# Mutations at the interface of a nanobody with a Campylobacterota beta-lactamase

The target was a Campylobacterota protein annotated as a beta-lactamase. Its site was largely helical, with aromatic residues bordered by charged ones.

Target sequence: MKKLNYLFIILSSASLLLYGGEMTQRSFEATLKKCEAEDNGAACAKLYYYFISSKRAYLADLQLDKQKALYYAKKACVLNDRDGCVTAGMTLYYGDQHAGIARDKESGRGLLKKACELGQDDVCTFFLNPNF

Starting nanobody (VHH): QVQLVESGGGLVQAGGSLRLSCAASGYTSSILFMGWFRQAPGKEREGVAAMDLREDSTLYADSVKGRFTISRDKGKNTVYLQMDSLKPEDTATYYCAALLRISPGSYSAQWGQGTQVTVSS

Co-folded model of the target and the binder:
């Protein structure tokens, strides 16, 4: 009974179950286009989460890729997105040995400083102080 | 989900010492940094000392280097600020703060209520 309902829902029209994975894929592709074709910094910042999210299983051919996640966070920061600066800055500050991301405290601190120039963030409190 | 409780503040004469404590409770495995900030009346809040709990590295304001020491009690998520050779200009409200990773890519700071340190001449 329930399997037949899934089949008919898929064939006939919109359903939350039918569109859950497809909406995630459409959302990813739209976000990617905004970031890469339209230089939308907020979209680039959002891509970070697609490459580290446990929900990646709903996206075709998308694997956990912390290197790509960092790439898009850095691109977001170049495009003056505060959240991208925070994310890229923290990732570089600590590094990620398992992902092959070398620690770079100096670059990380620089991106965090830019994030704070773009707006206040609790993370930046620890890194904006000239003594830290 | 993390609460910070400071203690150890008080009144002390110049040249004296105090030790501040900050106990963290709750989801303490999410804590990346713990540190101390201070604010004197009419001044901006400033960083004093911080510890990266993942690697046990420390950072200090230039004005306190050699006089203040941050340390931790491993296993309890408690950090201490040993303040030696205190000066009247160290008078401030001292706040413990923690930097948390809430989830991958999501960070937040938590603040204690503050403890008063007064250094008389």
């Amino acid at each position: 009974m329930k399997k037949l309902n899934y089949l008919f829902i898929i064939l006939s029209s919109a359903s939350l179950l039918l569109y859950g994975g497809e909406m995630t894929q459409r959302s990813f592709e739209a976000t990617l286009k905004k970031c890469e074709a339209e230089d939308n910094g907020a979209a680039c910042a959002k891509l970070y989460y697609y490459f580290i999210s446990s929900k990646r299983a709903y996206l075709a051919d998308l694997q956990l890729d912390k290197q790509k996640a960092l790439y898009y966070a850095k691109k977001a920061c170049v495009l003056n997105d505060r959240d991208g600066c925070v994310t890229a800055g923290m990732t570089l500050y600590y590094g990620d040995q398992h992902a092959g991301i070398a620690r770079d405290k100096e670059s990380g601190r620089g991106l965090l400083k830019k994030a704070c120039e773009l707006g206040q963030d609790d993370v930046c409190t620890f890194f904006l102080n000239p003594n830290f | 989900q993390v609460q910070l409780v400071e203690s150890g503040g008080g009144l002390v004469q110049a040249g004296g010492s105090l030790r501040l404590s900050c106990a963290a409770s709750g989801y303490t495995s999410s804590i990346l940094f713990m540190g101390w900030f201070r604010q004197a009346p009419g001044k901006e809040r400033e960083g004093v000392a911080a510890m990266d709990l993942r690697e046990d590295s420390t950072l200090y304001a230039d004005s306190v280097k050699g006089r203040f020491t941050i340390s931790r009690d491993k296993g309890k998520n408690t950090v201490y600020l040993q303040m030696d050779s205190l000066k009247p200009e160290d008078t401030a409200t001292y706040y413990c703060a923690a930097l948390l990773r809430i989830s991958p890519g999501s960070y937040s700071a938590q603040w204690g209520q503050g403890t008063q340190v007064t250094v008389s001449s």

Structures and outcomes alike came from computational prediction, not from an assay. Numbering is sequential along each chain, rather than by an antibody scheme. All mutations were in the binder, and each candidate was compared with the parent sequence, the best design up to that point.

## 1. A50L and D52S

A50L and D52S, in CDR2, had a neutral influence on predicted binding and were not kept. L50 reached beyond target F132 to F126 and F127, but S52 lost the aspartate's packing against target Y94. The pose shifted, and binder E55 lost its salt bridge to target R103. Gains and losses may have cancelled.

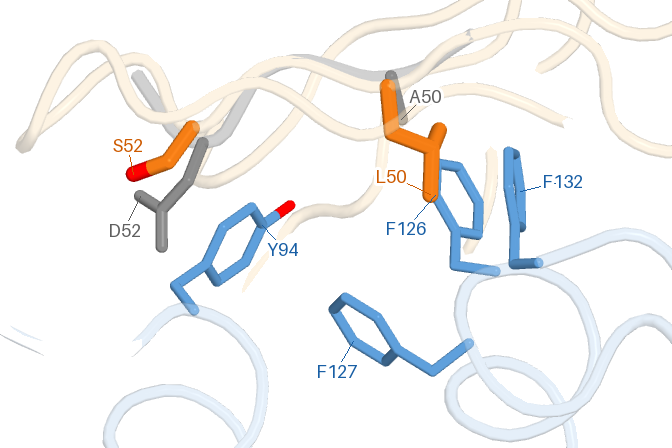
A50L and D52S near target Y94, F126, F127 and F132, with the old binder overlaid on the new pose (old side chains gray, new orange, target blue). Here and below, any dashes link polar atoms that lie close in one sampled model; the text follows the consensus of the predictions, so the two can differ.

## 2. L99W

The CDR3 variant L99W was predicted to bind better and became the parent sequence. Leucine had contacted target V123 and F126, and tryptophan added M90, D122 and F127. Its broad ring plausibly covered more of this mostly hydrophobic surface.

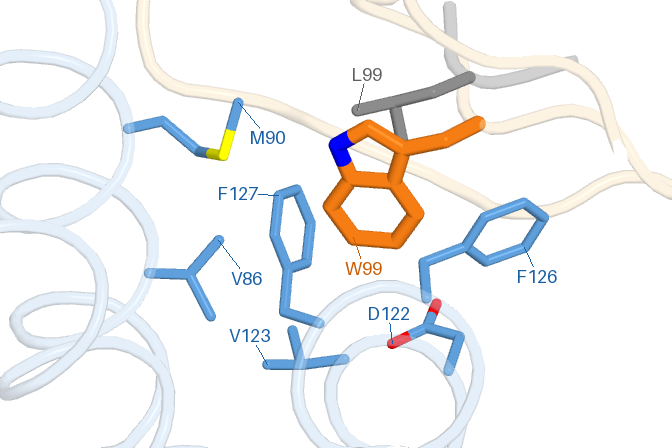
L99W with target V86, M90, D122, V123, F126 and F127.

## 3. L32I and S108K

Given L32I in CDR1 and S108K in CDR3, predicted binding rose, and both were carried forward. I32 rested on target Y94 as leucine had, while K108 made no stable contact where serine had grazed target D122. Binder F33 exchanged target Y93 for F132, and binder W111 gained target F126. The benefit may have been indirect, and neither mutation could be credited alone.

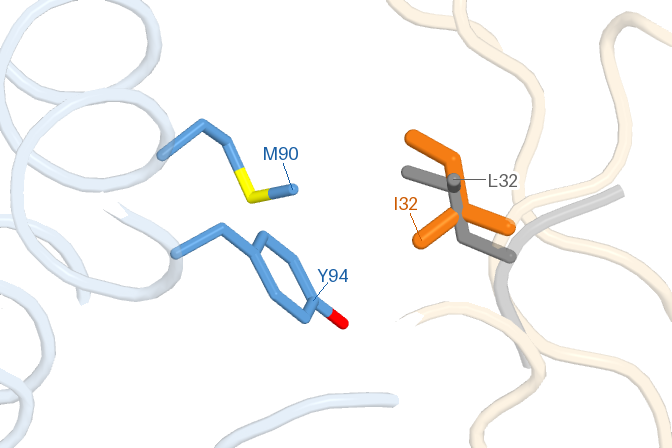
L32I with target M90 and Y94.

## 4. E55L, W99L and A109V

Following E55L in CDR2 with W99L and A109V in CDR3, the modelled complex showed severely impaired binding, and the candidate was dropped. Leucine at 55 could not sustain the salt bridges to target R103 and K105. L99 retained only target F127, while V109 met target D122 and F126 as alanine had. The pose also moved. Lost charge pairing and reduced packing were both plausible causes.

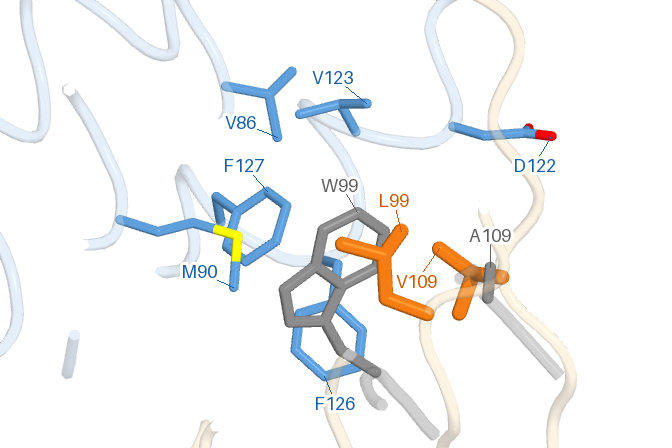
W99L and A109V with target V86, M90, D122, V123, F126 and F127.

## 5. S57E, W99L and A109V

The predicted consequence of S57E in CDR2, with W99L and A109V, was strengthened binding, giving a new parent sequence. Serine had made no lasting contact, whereas E57 formed salt bridges with target R103 and K105. L99 lay against target D122, F126 and F127, and V109 against D122 and T125. This candidate differed from the previous one only at 55 and 57, suggesting that acidic residues facing the basic patch mattered.

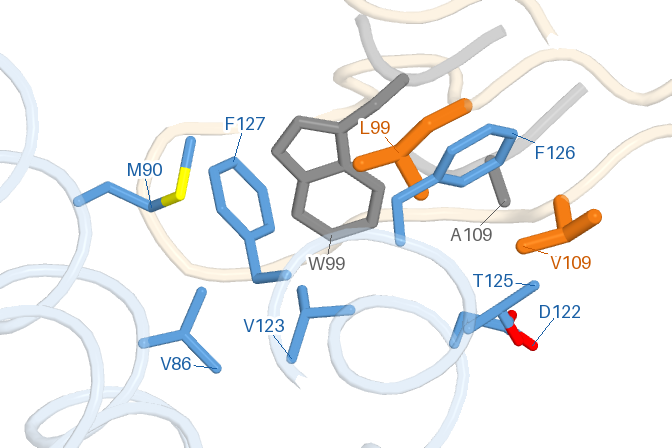
W99L and A109V with target V86, M90, D122, V123, T125, F126 and F127.

## 6. G35T

G35T, in CDR1, strongly disfavored predicted binding and was rejected. Glycine had only brushed target F126. Threonine packed against F126 and F132, but binder framework residue F37 lost both rings. The added side chain probably occupied space those rings needed.

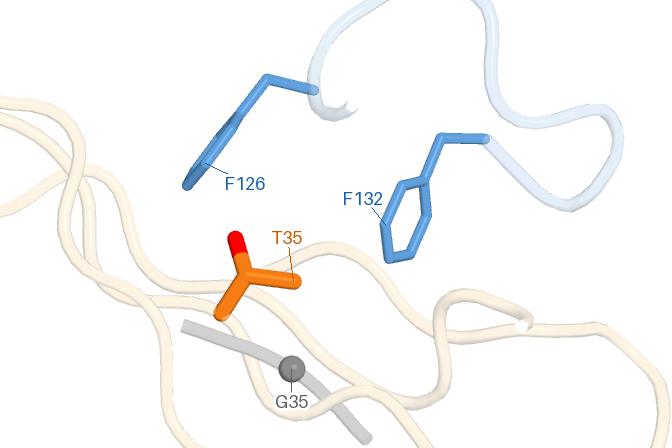
G35T with target F126 and F132.

## 7. R54I

The CDR2 variant R54I was predicted to bind about as well as the parent sequence, which was retained. Both side chains leaned on target Y94, suggesting that this contact needed nonpolar surface rather than positive charge.

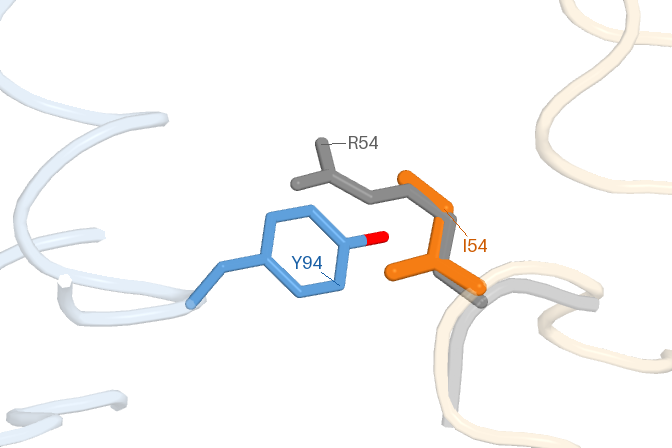
R54I with target Y94.

## 8. P104Y

With P104Y in CDR3, predicted binding dropped, so proline stayed. It had packed against target Y48 and Y49, with a backbone hydrogen bond to T87. Tyrosine kept only Y48. Proline's compact, rigid ring may have held the loop in a shape suited to these contacts.

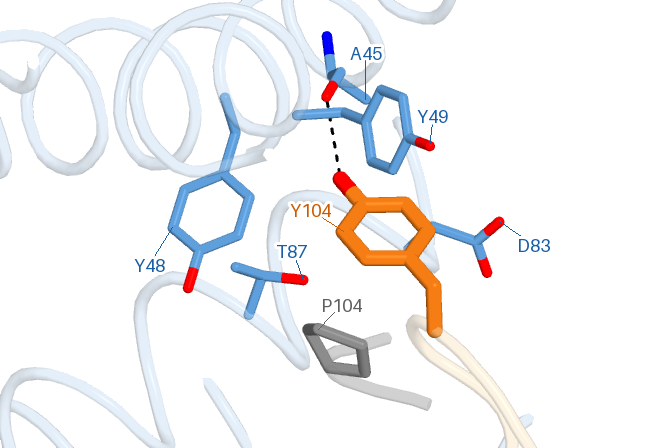
P104Y with target A45, Y48, Y49, D83 and T87.

## 9. E57A

Following E57A, the modelled complex showed essentially unchanged binding, and the parent sequence stood. Alanine gave up the salt bridges to target R103 and K105, so these appeared dispensable while binder E55 remained. The contrast between candidates 4 and 5 therefore probably owed more to keeping E55 than to adding E57.

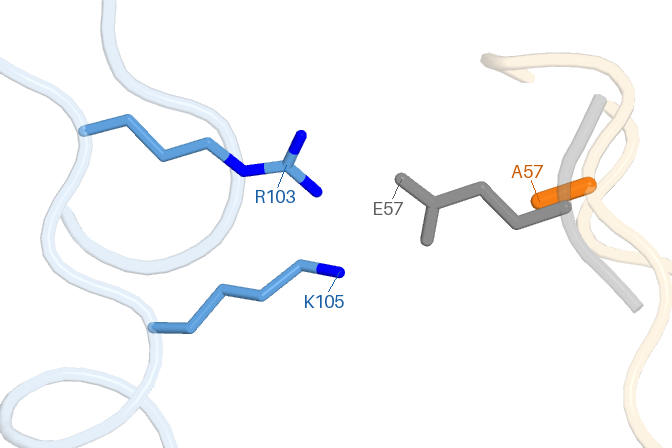
E57A with target R103 and K105.

## 10. L99Y

The predicted consequence of L99Y was greatly weakened binding, and it was discarded. Tyrosine added target M90 and V123 to leucine's contacts, reaching the same residues as tryptophan had. However, binder P104 traded its backbone hydrogen bond from target T87 to Y49, and binder Y107 lost target V123. Bulk alone could not explain the result, since tryptophan had helped an earlier parent sequence. The polar hydroxyl or the changed neighbors may have been responsible.

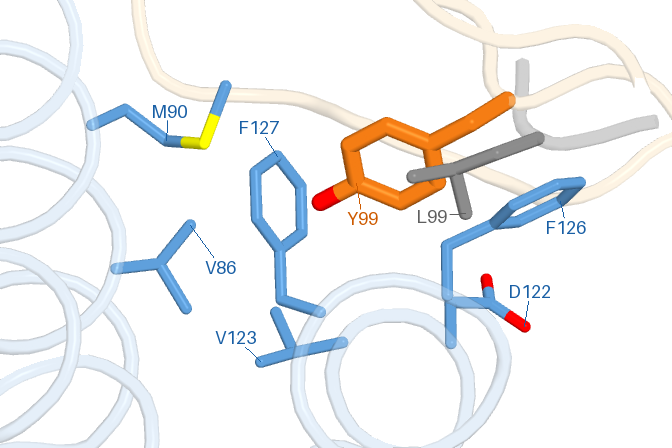
L99Y with target V86, M90, D122, V123, F126 and F127.

## 11. A50P, E55A and V109F

Together, A50P, E55A and V109F strongly disfavored predicted binding, and none was kept. P50 lost alanine's packing on target F126 and F132, A55 lost the salt bridge to target R103, and F109 exchanged target T125 for F126. The pose shifted, and the backbone hydrogen bond from binder G47 to target N131 disappeared. The result was consistent with a role for E55 but did not isolate it.

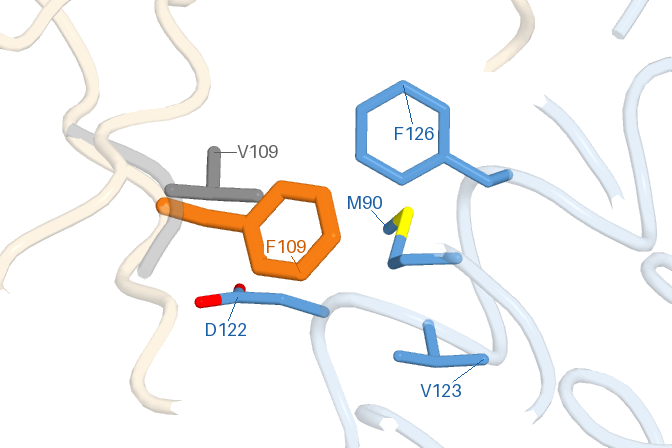
V109F with target M90, D122, V123 and F126, the old binder overlaid on the new pose.

## 12. K108R

The K108R variant was judged equivalent in predicted binding and was not adopted. Both basic side chains merely skimmed target D122, without forming a salt bridge, which probably made them interchangeable.

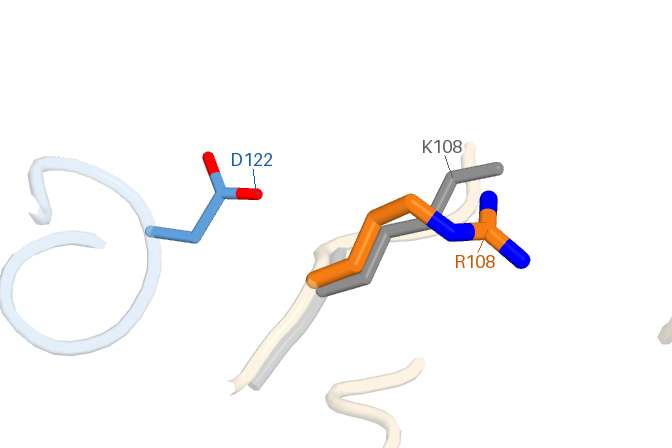
K108R with target D122.

## 13. G105V

Given G105V in CDR3, predicted binding stayed level, and glycine was retained. Valine replaced several glancing contacts with packing against target D83. Neighboring binder P104 lost target Y49 and its hydrogen bond to T87, perhaps offsetting that gain.

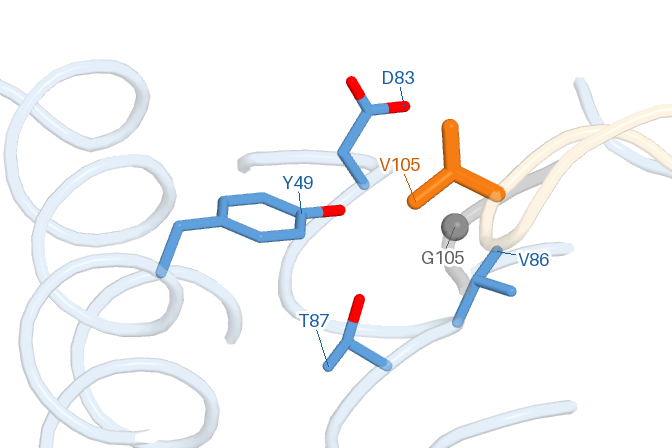
G105V with target Y49, D83, V86 and T87.

## 14. P104G and K108R

Following P104G and K108R, the modelled complex showed impaired binding, and the pair was set aside. G104 lost proline's contacts with target Y48, Y49 and T87 and only grazed D83, while R108 remained marginal to target D122. Because K108R alone had been neutral, P104G was the likely cause, perhaps through lost packing and greater loop flexibility.

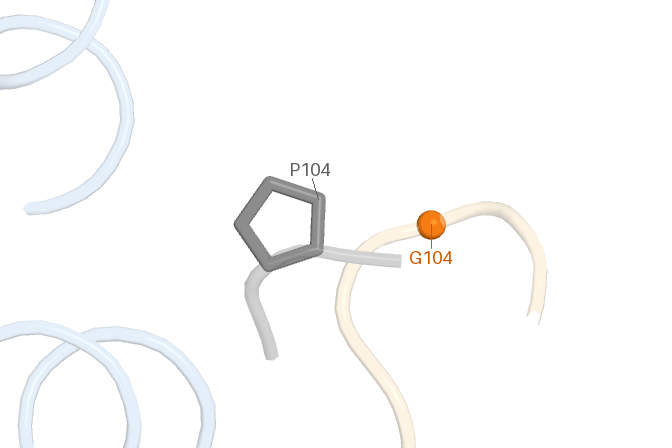
P104G, with the old binder overlaid on the new pose and no target residue near enough to be drawn.

## 15. G35N, A98S and S106D

The predicted consequence of G35N, with A98S and S106D in CDR3, was greatly weakened binding, leaving the parent sequence unchanged. N35 pressed on target F126, while binder F37 lost target F132 and binder A50 lost F126. S98 stayed peripheral to target F126, and position 106 moved from light contact with target V86 and Q120 to Y49. The resemblance to G35T suggested crowding at 35, although the other mutations may have contributed.

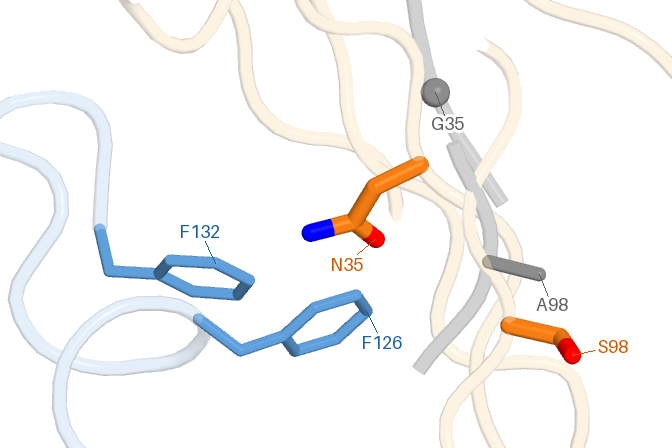
G35N and A98S with target F126 and F132.

## The final design and what the target favors

Candidate 5 was the best overall, carrying L32I, S57E, S108K and A109V, with position 99 back to leucine. It was predicted to bind far better than the starting nanobody, through a confidently modelled interface.

Final sequence: QVQLVESGGGLVQAGGSLRLSCAASGYTSSIIFMGWFRQAPGKEREGVAAMDLREDETLYADSVKGRFTISRDKGKNTVYLQMDSLKPEDTATYYCAALLRISPGSYKVQWGQGTQVTVSS

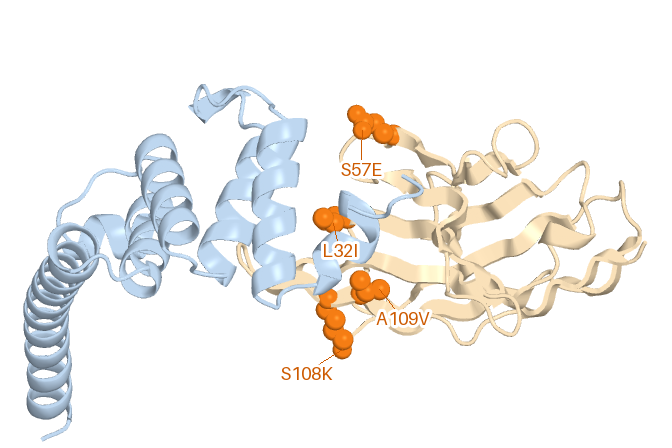
The final complex, with the target pale blue, the binder pale orange and side chains that differ from the start as orange spheres.

The predictions favored a hydrophobic binder face around target F126, F127 and F132, supplied by I32, F33, F37, A50, L59, A97 and L99. Binder Y107 covered target V86, M90 and V123, while V109 and W111 met target T125. At the edges, the models favored proline at binder 104 against target Y48 and Y49, and probably glutamate at 55 facing target R103. Position 99 suited leucine or tryptophan, depending on context, and 54, 57, 105 and 108 tolerated the substitutions tried.

The predictions argued against adding a side chain at G35, placing tyrosine at 99 or replacing P104, and less directly against removing the charge at 55. Extra contacts at a mutated residue were no reliable gain when its neighbors lost theirs.